# Side-chain changes in a nanobody against a bacterial S4 domain protein

The target is a bacterial RNA-binding S4 domain-containing protein: MVETSGPAIRLDKWLWHARFVKTRGLGADYAERGRVRLNGQPALKAHQNIRIGDVLTLGFGPKPRVVRVLGLGERRGPAPEAQMLYEDITPAG

The starting nanobody, numbered sequentially rather than by an antibody convention, is: QVQLQESGGGLVQPGGSLRLSCAASGTGYRFLAMGWYRQAPGKERELVASIKSSGKTNYAESVEGRFTISRDNVKNTLYLQMNSLKPEDTAMYYCRDLSYGSWGQGTQVTVSS

This is the structural model for those sequences.
């Protein structure tokens, strides 16, 4: 893959950084079970790379959420920091 | 690659004000999410204020109502207006591009009683 695509992070790690899952293992499990879509397509691998600007559909909780990746994160920080890694764009309803 | 340069720090009396600036430069730079962090001696860096390209802001409880984050898209500059400064605000303040993880070098703010 040519690096002109910019930096990337593993999906399972990002889900943990952004506090959508309590552990990376759970993030990996959800990804492999088809609970995550990346840009409209199922993400089938825990190590699937994602990049800034990607859109994820997360079928984790009582309602699915749609988020745009704004940052990759260096750590699983406190909730206010983690929330800056994405913009919630879930359709109103 | 993004380069960030903070300025505007200094020594100020309690109750005073300072305005920090963070100039962002680099080929193809796009602002999506940026923030100000601070680090007092012996403590971890903490997020003080952040702003997304949508305009949404967030503030640490300890500074809400006193600090205001803003940006100037023409100058590619992030600002932190700090009012009603307290000695506990003394720290090195860092600008960060939350999208790509870039850090500035920091600017010292010292609030002395």
């Amino acid at each position: 893959m040519v690096e002109t695509s910019g930096p990337a992070i593993r999906l399972d790690k990002w889900l943990w950084h952004a506090r959508f899952v309590k552990t990376r293992g759970l993030g990996a499990d959800y990804a492999e079970r088809g609970r995550v879509r990346l840009n409209g397509q199922p993400a089938l691998k825990a190590h699937q790379n994602i990049r800034i600007g990607d859109v994820l559909t997360l079928g984790f909780g009582p309602k699915p959420r749609v988020v745009r990746v704004l940052g990759l994160g260096e750590r699983r920080g406190p909730a206010p920091e983690a929330q800056m890694l994405y913009e919630d764009i879930t359709p109103a309803g | 690659q993004v380069q960030l340069q903070e300025s505007g720090g200094g020594l100020v009396q309690p109750g005073g004000s300072l305005r920090l600036s963070c100039a962002a430069s680099g080929t193809g730079y796009r602002f999506l999410a940026m923030g100000w962090y601070r680090q007092a001696p012996g403590k971890e860096r903490e997020l003080v204020a952040s702003i997304k390209s949508s305009g949404k802001t967030n503030y640490a409880e300890s500074v809400e109502g006193r600090f205001t984050i803003s940006r100037d898209n023409v100058k590619n500059t992030l600002y932190l207006q700090m009012n009603s400064l307290k000695p506990e605000d003394t720290a090195m303040y860092y600008c960060r591009d939350l999208s790509y993880g870039s850090w500035g070098q920091g600017t010292q703010v010292t609030v002395s009683s």

All structures and effects described here come from comparing computed models, and none has been measured.

1. The first step applies L32→V + S50→I + S54→Y + Y100→F to the starting nanobody. Binder L32 in CDR1 grazes target I52 and L70. In CDR2, S50 lies against target M84 and S54 hydrogen-bonds to target E87, while Y100 in CDR3 rests on target P7 and I52. The variant is expected to be a much weaker binder. It has no reliably modelled placement, so no single mutation can be blamed. The parent sequence, meaning the best design so far, stays unchanged.

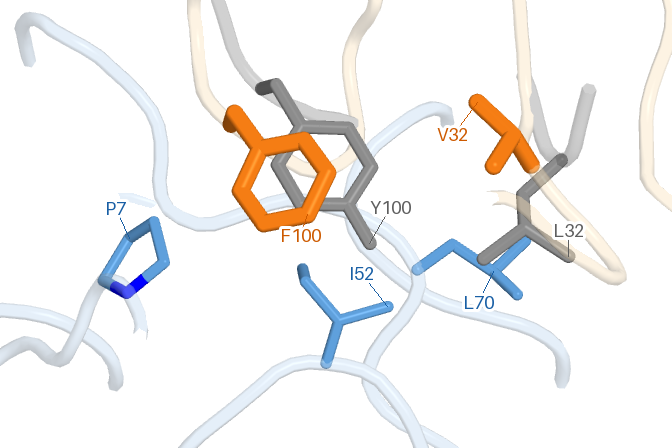
Y100→F and L32→V near target P7, I52 and L70, with old side chains in gray, new ones in orange and target residues in blue. Here and below, any dashes link polar atoms that lie close in one sampled model; the description keeps to bonds found in a majority of the models.

2. Next comes K52→T + N58→E + L98→P + G101→A. Binder K52 in CDR2 packs against target L70 and M84 and hydrogen-bonds to the backbone of target Q83 and Y86. Binder L98 also meets M84, while N58 and G101 brush target P80 and E74, respectively. The set is disfavored by the calculation and dropped. Its binding geometry is uncertain, though threonine's shorter reach or proline's constraint on CDR3 could contribute.

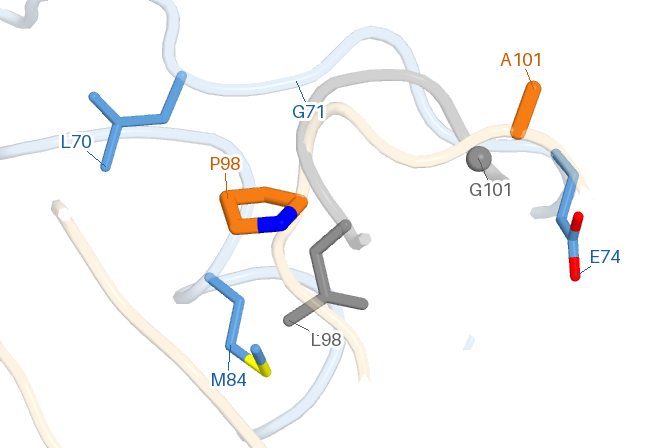
L98→P and G101→A with target L70, G71, E74 and M84.

3. K52→N alone replaces the lysine that spans target L70, M84 and the backbone of Q83 and Y86. This is predicted to weaken binding, and lysine stays. No dependable complex emerges, but asparagine is probably too short to lie along the hydrophobic residues and still reach the backbone carbonyls.

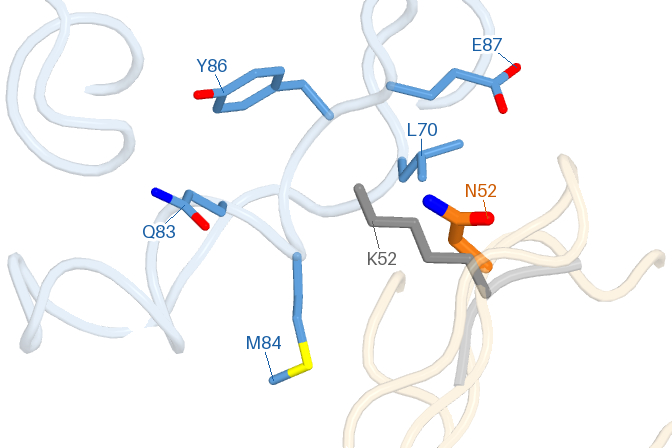
K52→N beside target L70, Q83, M84, Y86 and E87.

4. S50→K puts a long, charged side chain where the binder's serine meets M84 on a target helix. The result is a far poorer predicted binder and is discarded. The model cannot settle on an arrangement; a plausible cause is too little room for lysine.

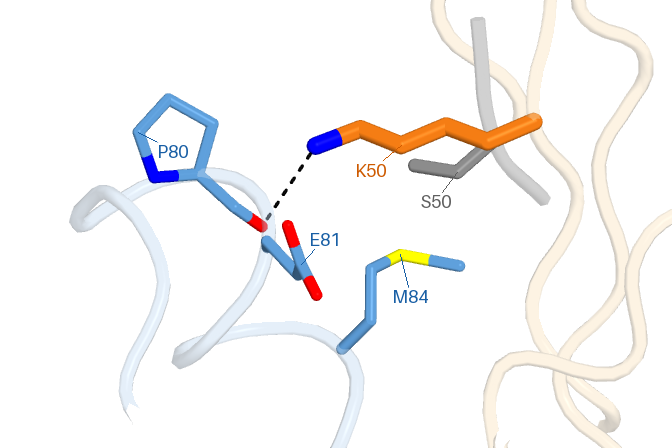
S50→K facing target P80, E81 and M84.

5. This step combines L32→M + A33→V + K56→I + R96→G. Binder L32 lightly touches target I52 and L70, and A33 skims target M84. Binder K56 forms a salt bridge with target E87, as R96 in CDR3 does with target E74 and E81. The variant is predicted to bind more weakly and is set aside. With no trustworthy structure, the loss of positive charge facing these glutamates is only a likely explanation.

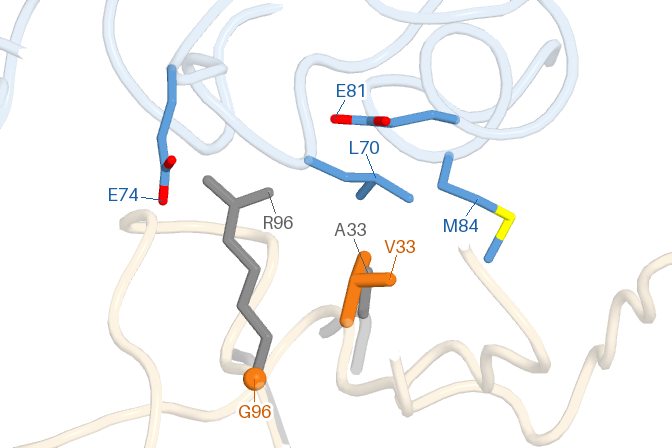
A33→V and R96→G with target L70, E74, E81 and M84.

6. In S50→I + L98→R + Y100→W + G101→R, every side chain grows. Binder S50 and L98 contact target M84, Y100 covers target P7 and I52, and G101 just reaches target E74. The calculation strongly disfavors the combination, leaving the parent sequence in place. The complex is poorly defined, although crowding around target M84 is a reasonable suspicion.

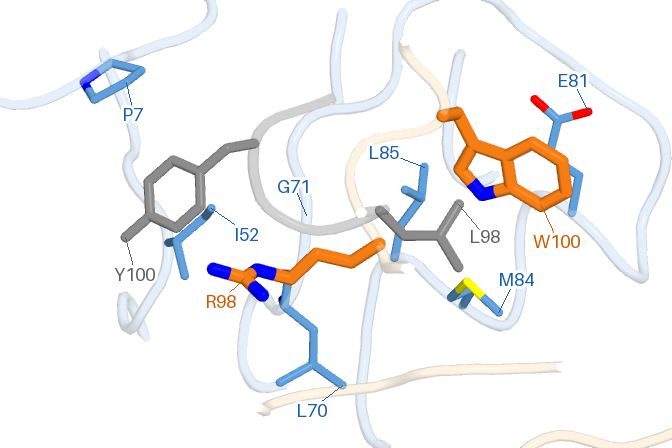
L98→R and Y100→W among target P7, I52, L70, G71, E81, M84 and L85.

7. R96→S changes only the binder arginine that pairs with target E74 and E81. A weaker binder is expected, so arginine is retained. The variant finds no convincing position on the target. Serine has neither the charge nor the length to bridge the glutamates, which suggests that this pairing helps anchor CDR3.

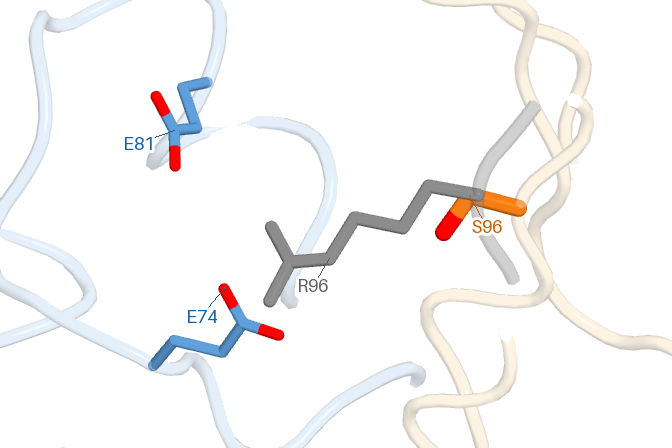
R96→S opposite target E74 and E81.

8. L32→P alters the CDR1 leucine that sits loosely beside target I52 and L70. The mutation is predicted to strengthen binding and enters the parent sequence. Proline packs against target L70, and binder S99 gains a backbone-to-backbone hydrogen bond with target L72. Because its ring restricts the main chain, proline may hold CDR1 in a shape that lets neighboring CDR3 settle against the target.

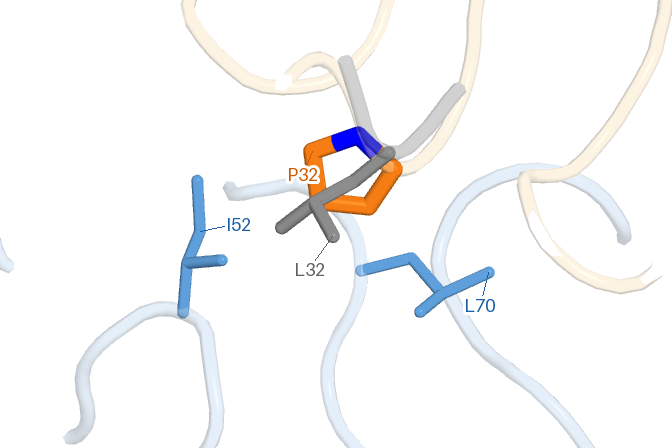
L32→P next to target I52 and L70.

9. The next variant is P32→T + S50→W + K52→I + S54→M. Binder P32 contacts target L70, S50 meets target M84, and S54 hydrogen-bonds to target E87. Binder K52 touches L70, M84 and the backbone of Q83 and Y86 on the target. Binding is predicted to be much weaker, and the set is rejected. No clear docking geometry results. Tryptophan may be too large, and isoleucine cannot supply lysine's side-chain hydrogen bonds, but these effects are not separated.

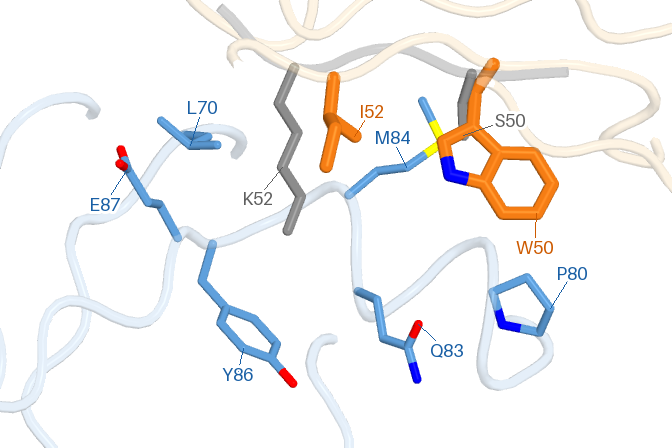
K52→I and S50→W with target L70, P80, Q83, M84, Y86 and E87.

10. N58→Y replaces a CDR2 asparagine that makes only glancing contact with target P80. This variant is a better predicted binder and becomes the parent sequence. Tyrosine now packs against P80, and binder P32 picks up contact with target I52. Aromatic rings stack well on proline, so covering this part of the target helix probably accounts for the gain.

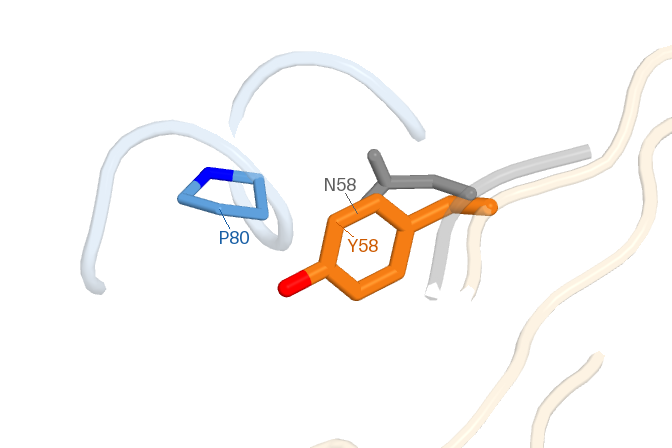
N58→Y beside target P80.

11. F31→I + M34→W + S53→I + K56→S lies largely outside the contact surface. Binder F31, M34 and S53 have no persistent target contacts, and K56 by now only brushes target E87. The calculation favors the set, and all four mutations are carried forward. Positions 31, 34 and 53 still make no lasting contact, S56 grazes target E87, and binder P32 loses its packing on target I52. The contacts do not explain the improvement, and no one mutation can be credited.

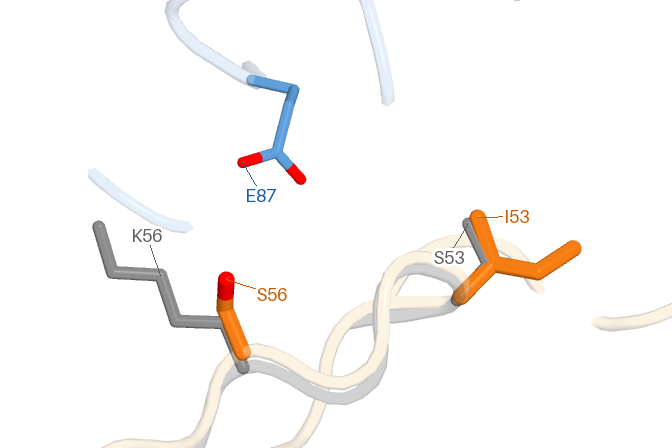
K56→S and S53→I, shown with target E87.

12. S99→A removes a hydroxyl from CDR3. The binder's serine hydrogen-bonds to the backbone of target L70, while its own backbone bonds to that of target L72. The variant is expected to be a weaker binder and is not kept. Alanine preserves the L72 bond but loses the one to L70, and binder A33 no longer packs on target M84. The hydroxyl appears to help fasten CDR3 to this target loop.

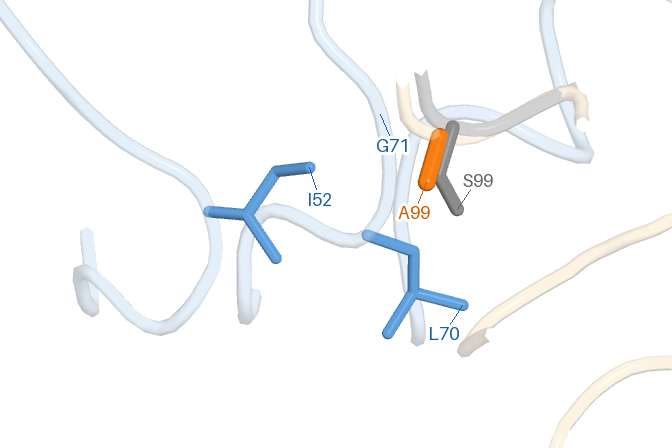
S99→A near target I52, L70 and G71.

13. The same mutation now appears within P32→A + S56→T + L98→I + S99→A. Binder P32 rests on target L70, S56 skims target E87, L98 meets target M84, and S99 bonds to the backbone of target L70 and L72. A much poorer predicted binder results, and the parent sequence stands. The new residues keep these contacts except the hydrogen bond to L70, but binder framework residue L47 loses contact with target E81. The drop exceeds that of S99→A alone, suggesting a further cost among the other mutations.

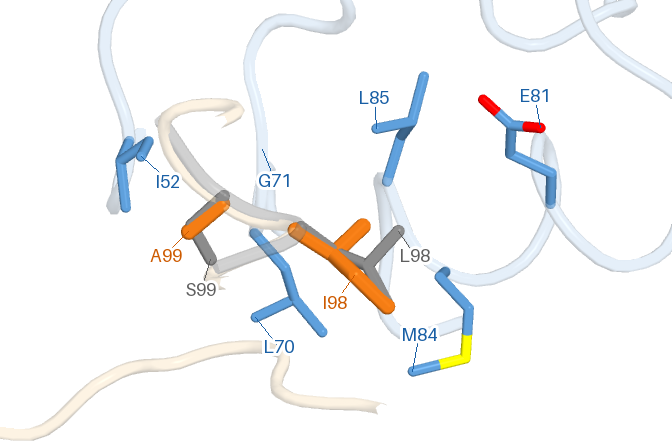
S99→A and L98→I with target I52, L70, G71, E81, M84 and L85.

14. P32→G exchanges the binder proline lying against target L70 for the most flexible residue. Weaker binding is predicted, so proline remains. Glycine scarcely reaches L70, and it probably gives up loop rigidity along with the packing surface.

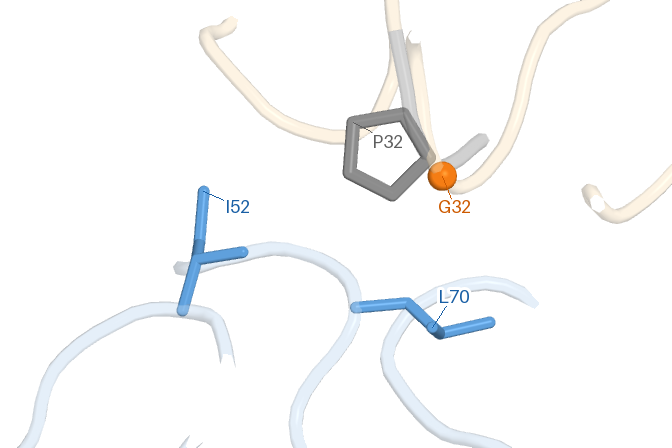
P32→G beside target I52 and L70.

15. S50→F + S54→H + Y58→L + S99→E changes CDR2 and CDR3 together. Binder S50 and Y58 pack on target M84 and P80, respectively; S54 hydrogen-bonds to target E87, and S99 to the backbone of target L70 and L72. The variant is predicted to bind far more weakly and is dropped. Its placement is unreliable. Bulk at position 50 could contribute, as could a glutamate unable to donate serine's side-chain hydrogen bond.

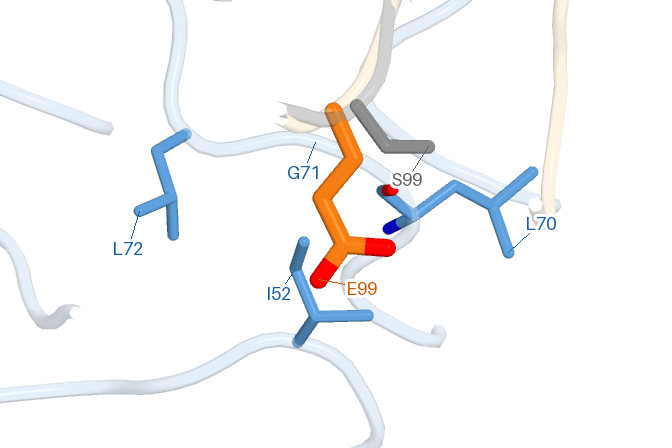
S99→E near target I52, L70, G71 and L72, with the variant superimposed on the parent sequence's modelled position.

16. P32→L returns the starting leucine to the site where binder proline touches target L70. The reversion is disfavored by the calculation and is not adopted. Leucine packs on target I52 as well as L70, so extra contact alone is not enough. This supports the inference that proline helps mainly by shaping the loop.

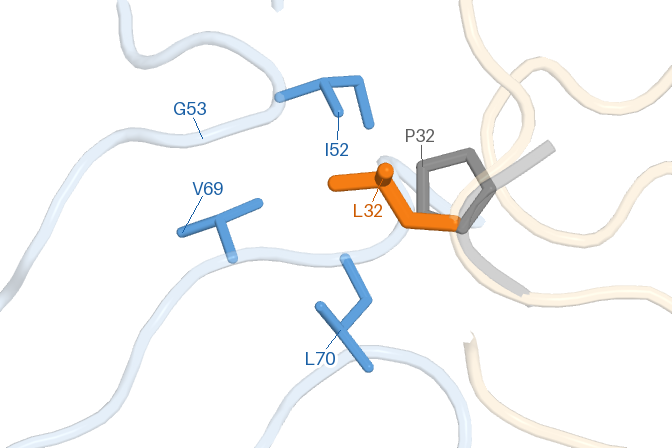
P32→L with target I52, G53, V69 and L70.

17. K52→N is made again in the current parent sequence, where binder K52 still contacts target L70 and M84 and bonds to the backbone of target Q83 and Y86. It is predicted to weaken binding greatly, and lysine is kept. Asparagine retains only the L70 contact, and binder A33 also parts from target M84. Lysine seems to do two jobs, packing with its hydrocarbon stem and donating hydrogen bonds with its tip.

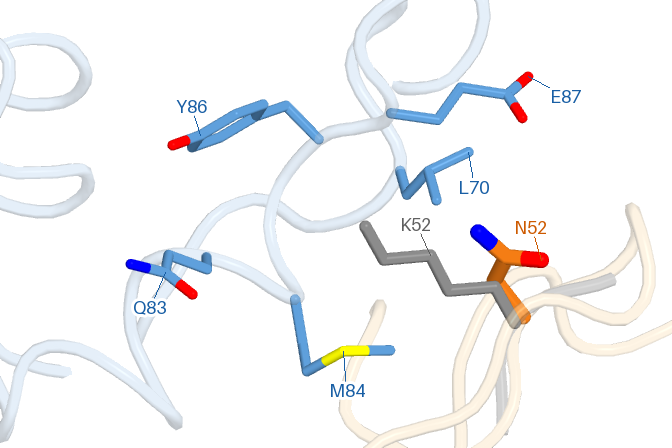
K52→N among target L70, Q83, M84, Y86 and E87.

18. S50→F alone places an aromatic ring where the binder's serine meets target M84. The variant is expected to be a much weaker binder, and serine stays. Phenylalanine still touches M84, but binder A33 loses that contact and binder L47 loses target P80 and E81. The ring probably wedges the helix away from the nanobody, consistent with the large predicted losses in every variant that enlarges position 50.

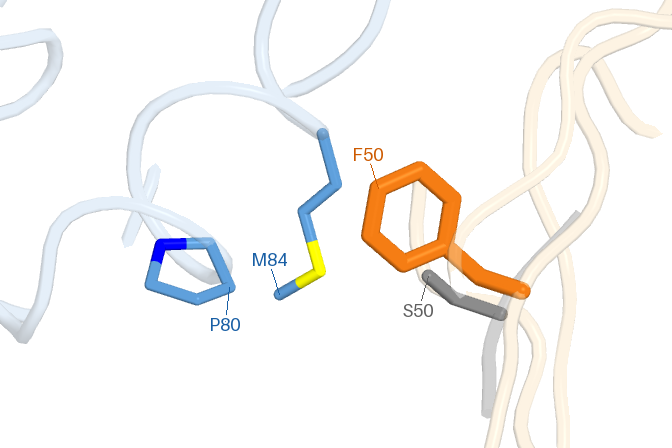
S50→F facing target P80 and M84.

19. In I51→Y + S56→L + Y58→G + Y100→H, binder I51 and S56 start with faint contacts to target M84 and E87, respectively. Binder Y58 covers target P80, and Y100 covers target P7 and I52. The calculation strongly disfavors the set, which is discarded. Positions 51 and 56 remain marginal, glycine loses P80, and histidine keeps I52 but not P7. Binder A33 gains contact with target L70, while L47 loses target E81. Reduced aromatic packing is a likely cause, though no mutation is isolated here.

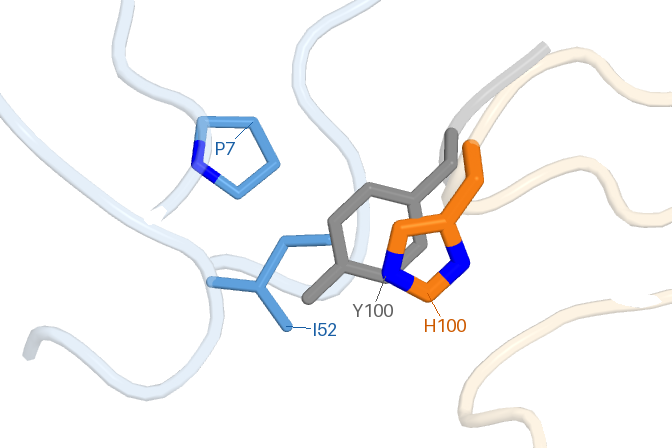
Y100→H beside target P7 and I52.

The best design overall is the parent sequence from step 11, carrying F31→I + L32→P + M34→W + S53→I + K56→S + N58→Y. It has a confidently modelled interface and is predicted to bind much more tightly than the starting nanobody.

Its sequence is: QVQLQESGGGLVQPGGSLRLSCAASGTGYRIPAWGWYRQAPGKERELVASIKISGSTYYAESVEGRFTISRDNVKNTLYLQMNSLKPEDTAMYYCRDLSYGSWGQGTQVTVSS

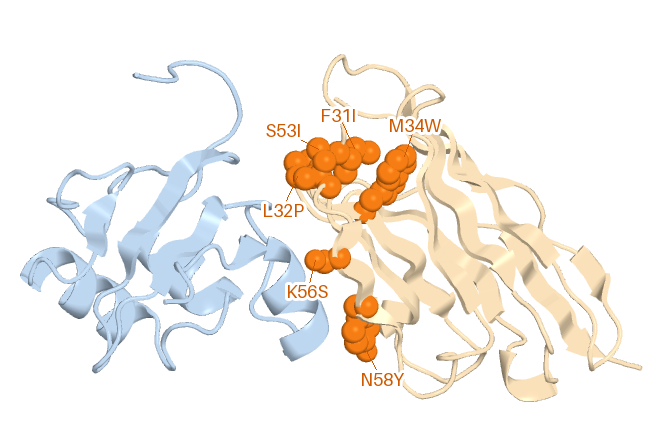
The whole final complex, with the target in pale blue, the binder in pale orange and side chains that differ from the start as orange spheres.

The predictions favor a binder that fits closely around the target helix bearing P80, E81 and M84. Binder A33, S50, K52 and L98 surround M84, L47 rests on P80 and E81, and Y37 hydrogen-bonds to E81. Position 50 should stay small, while position 58 benefits from a tyrosine against target P80. Beside target L70, proline is preferred at binder position 32 over both leucine and glycine.

The favored polar side chains are a long lysine at 52 reaching the backbone of target Q83 and Y86, an arginine at 96 pairing with target E74 and E81, and a serine at 99 bonding to the backbone of target L70. Binder S54 at target E87 and Y100 on target P7 and I52 also belong to the modelled interface, but they change only in combinations, so their individual importance is less certain. The calculations argue most clearly against adding bulk at position 50, shortening K52, removing the charged side chain of R96 or deleting the hydroxyl of S99.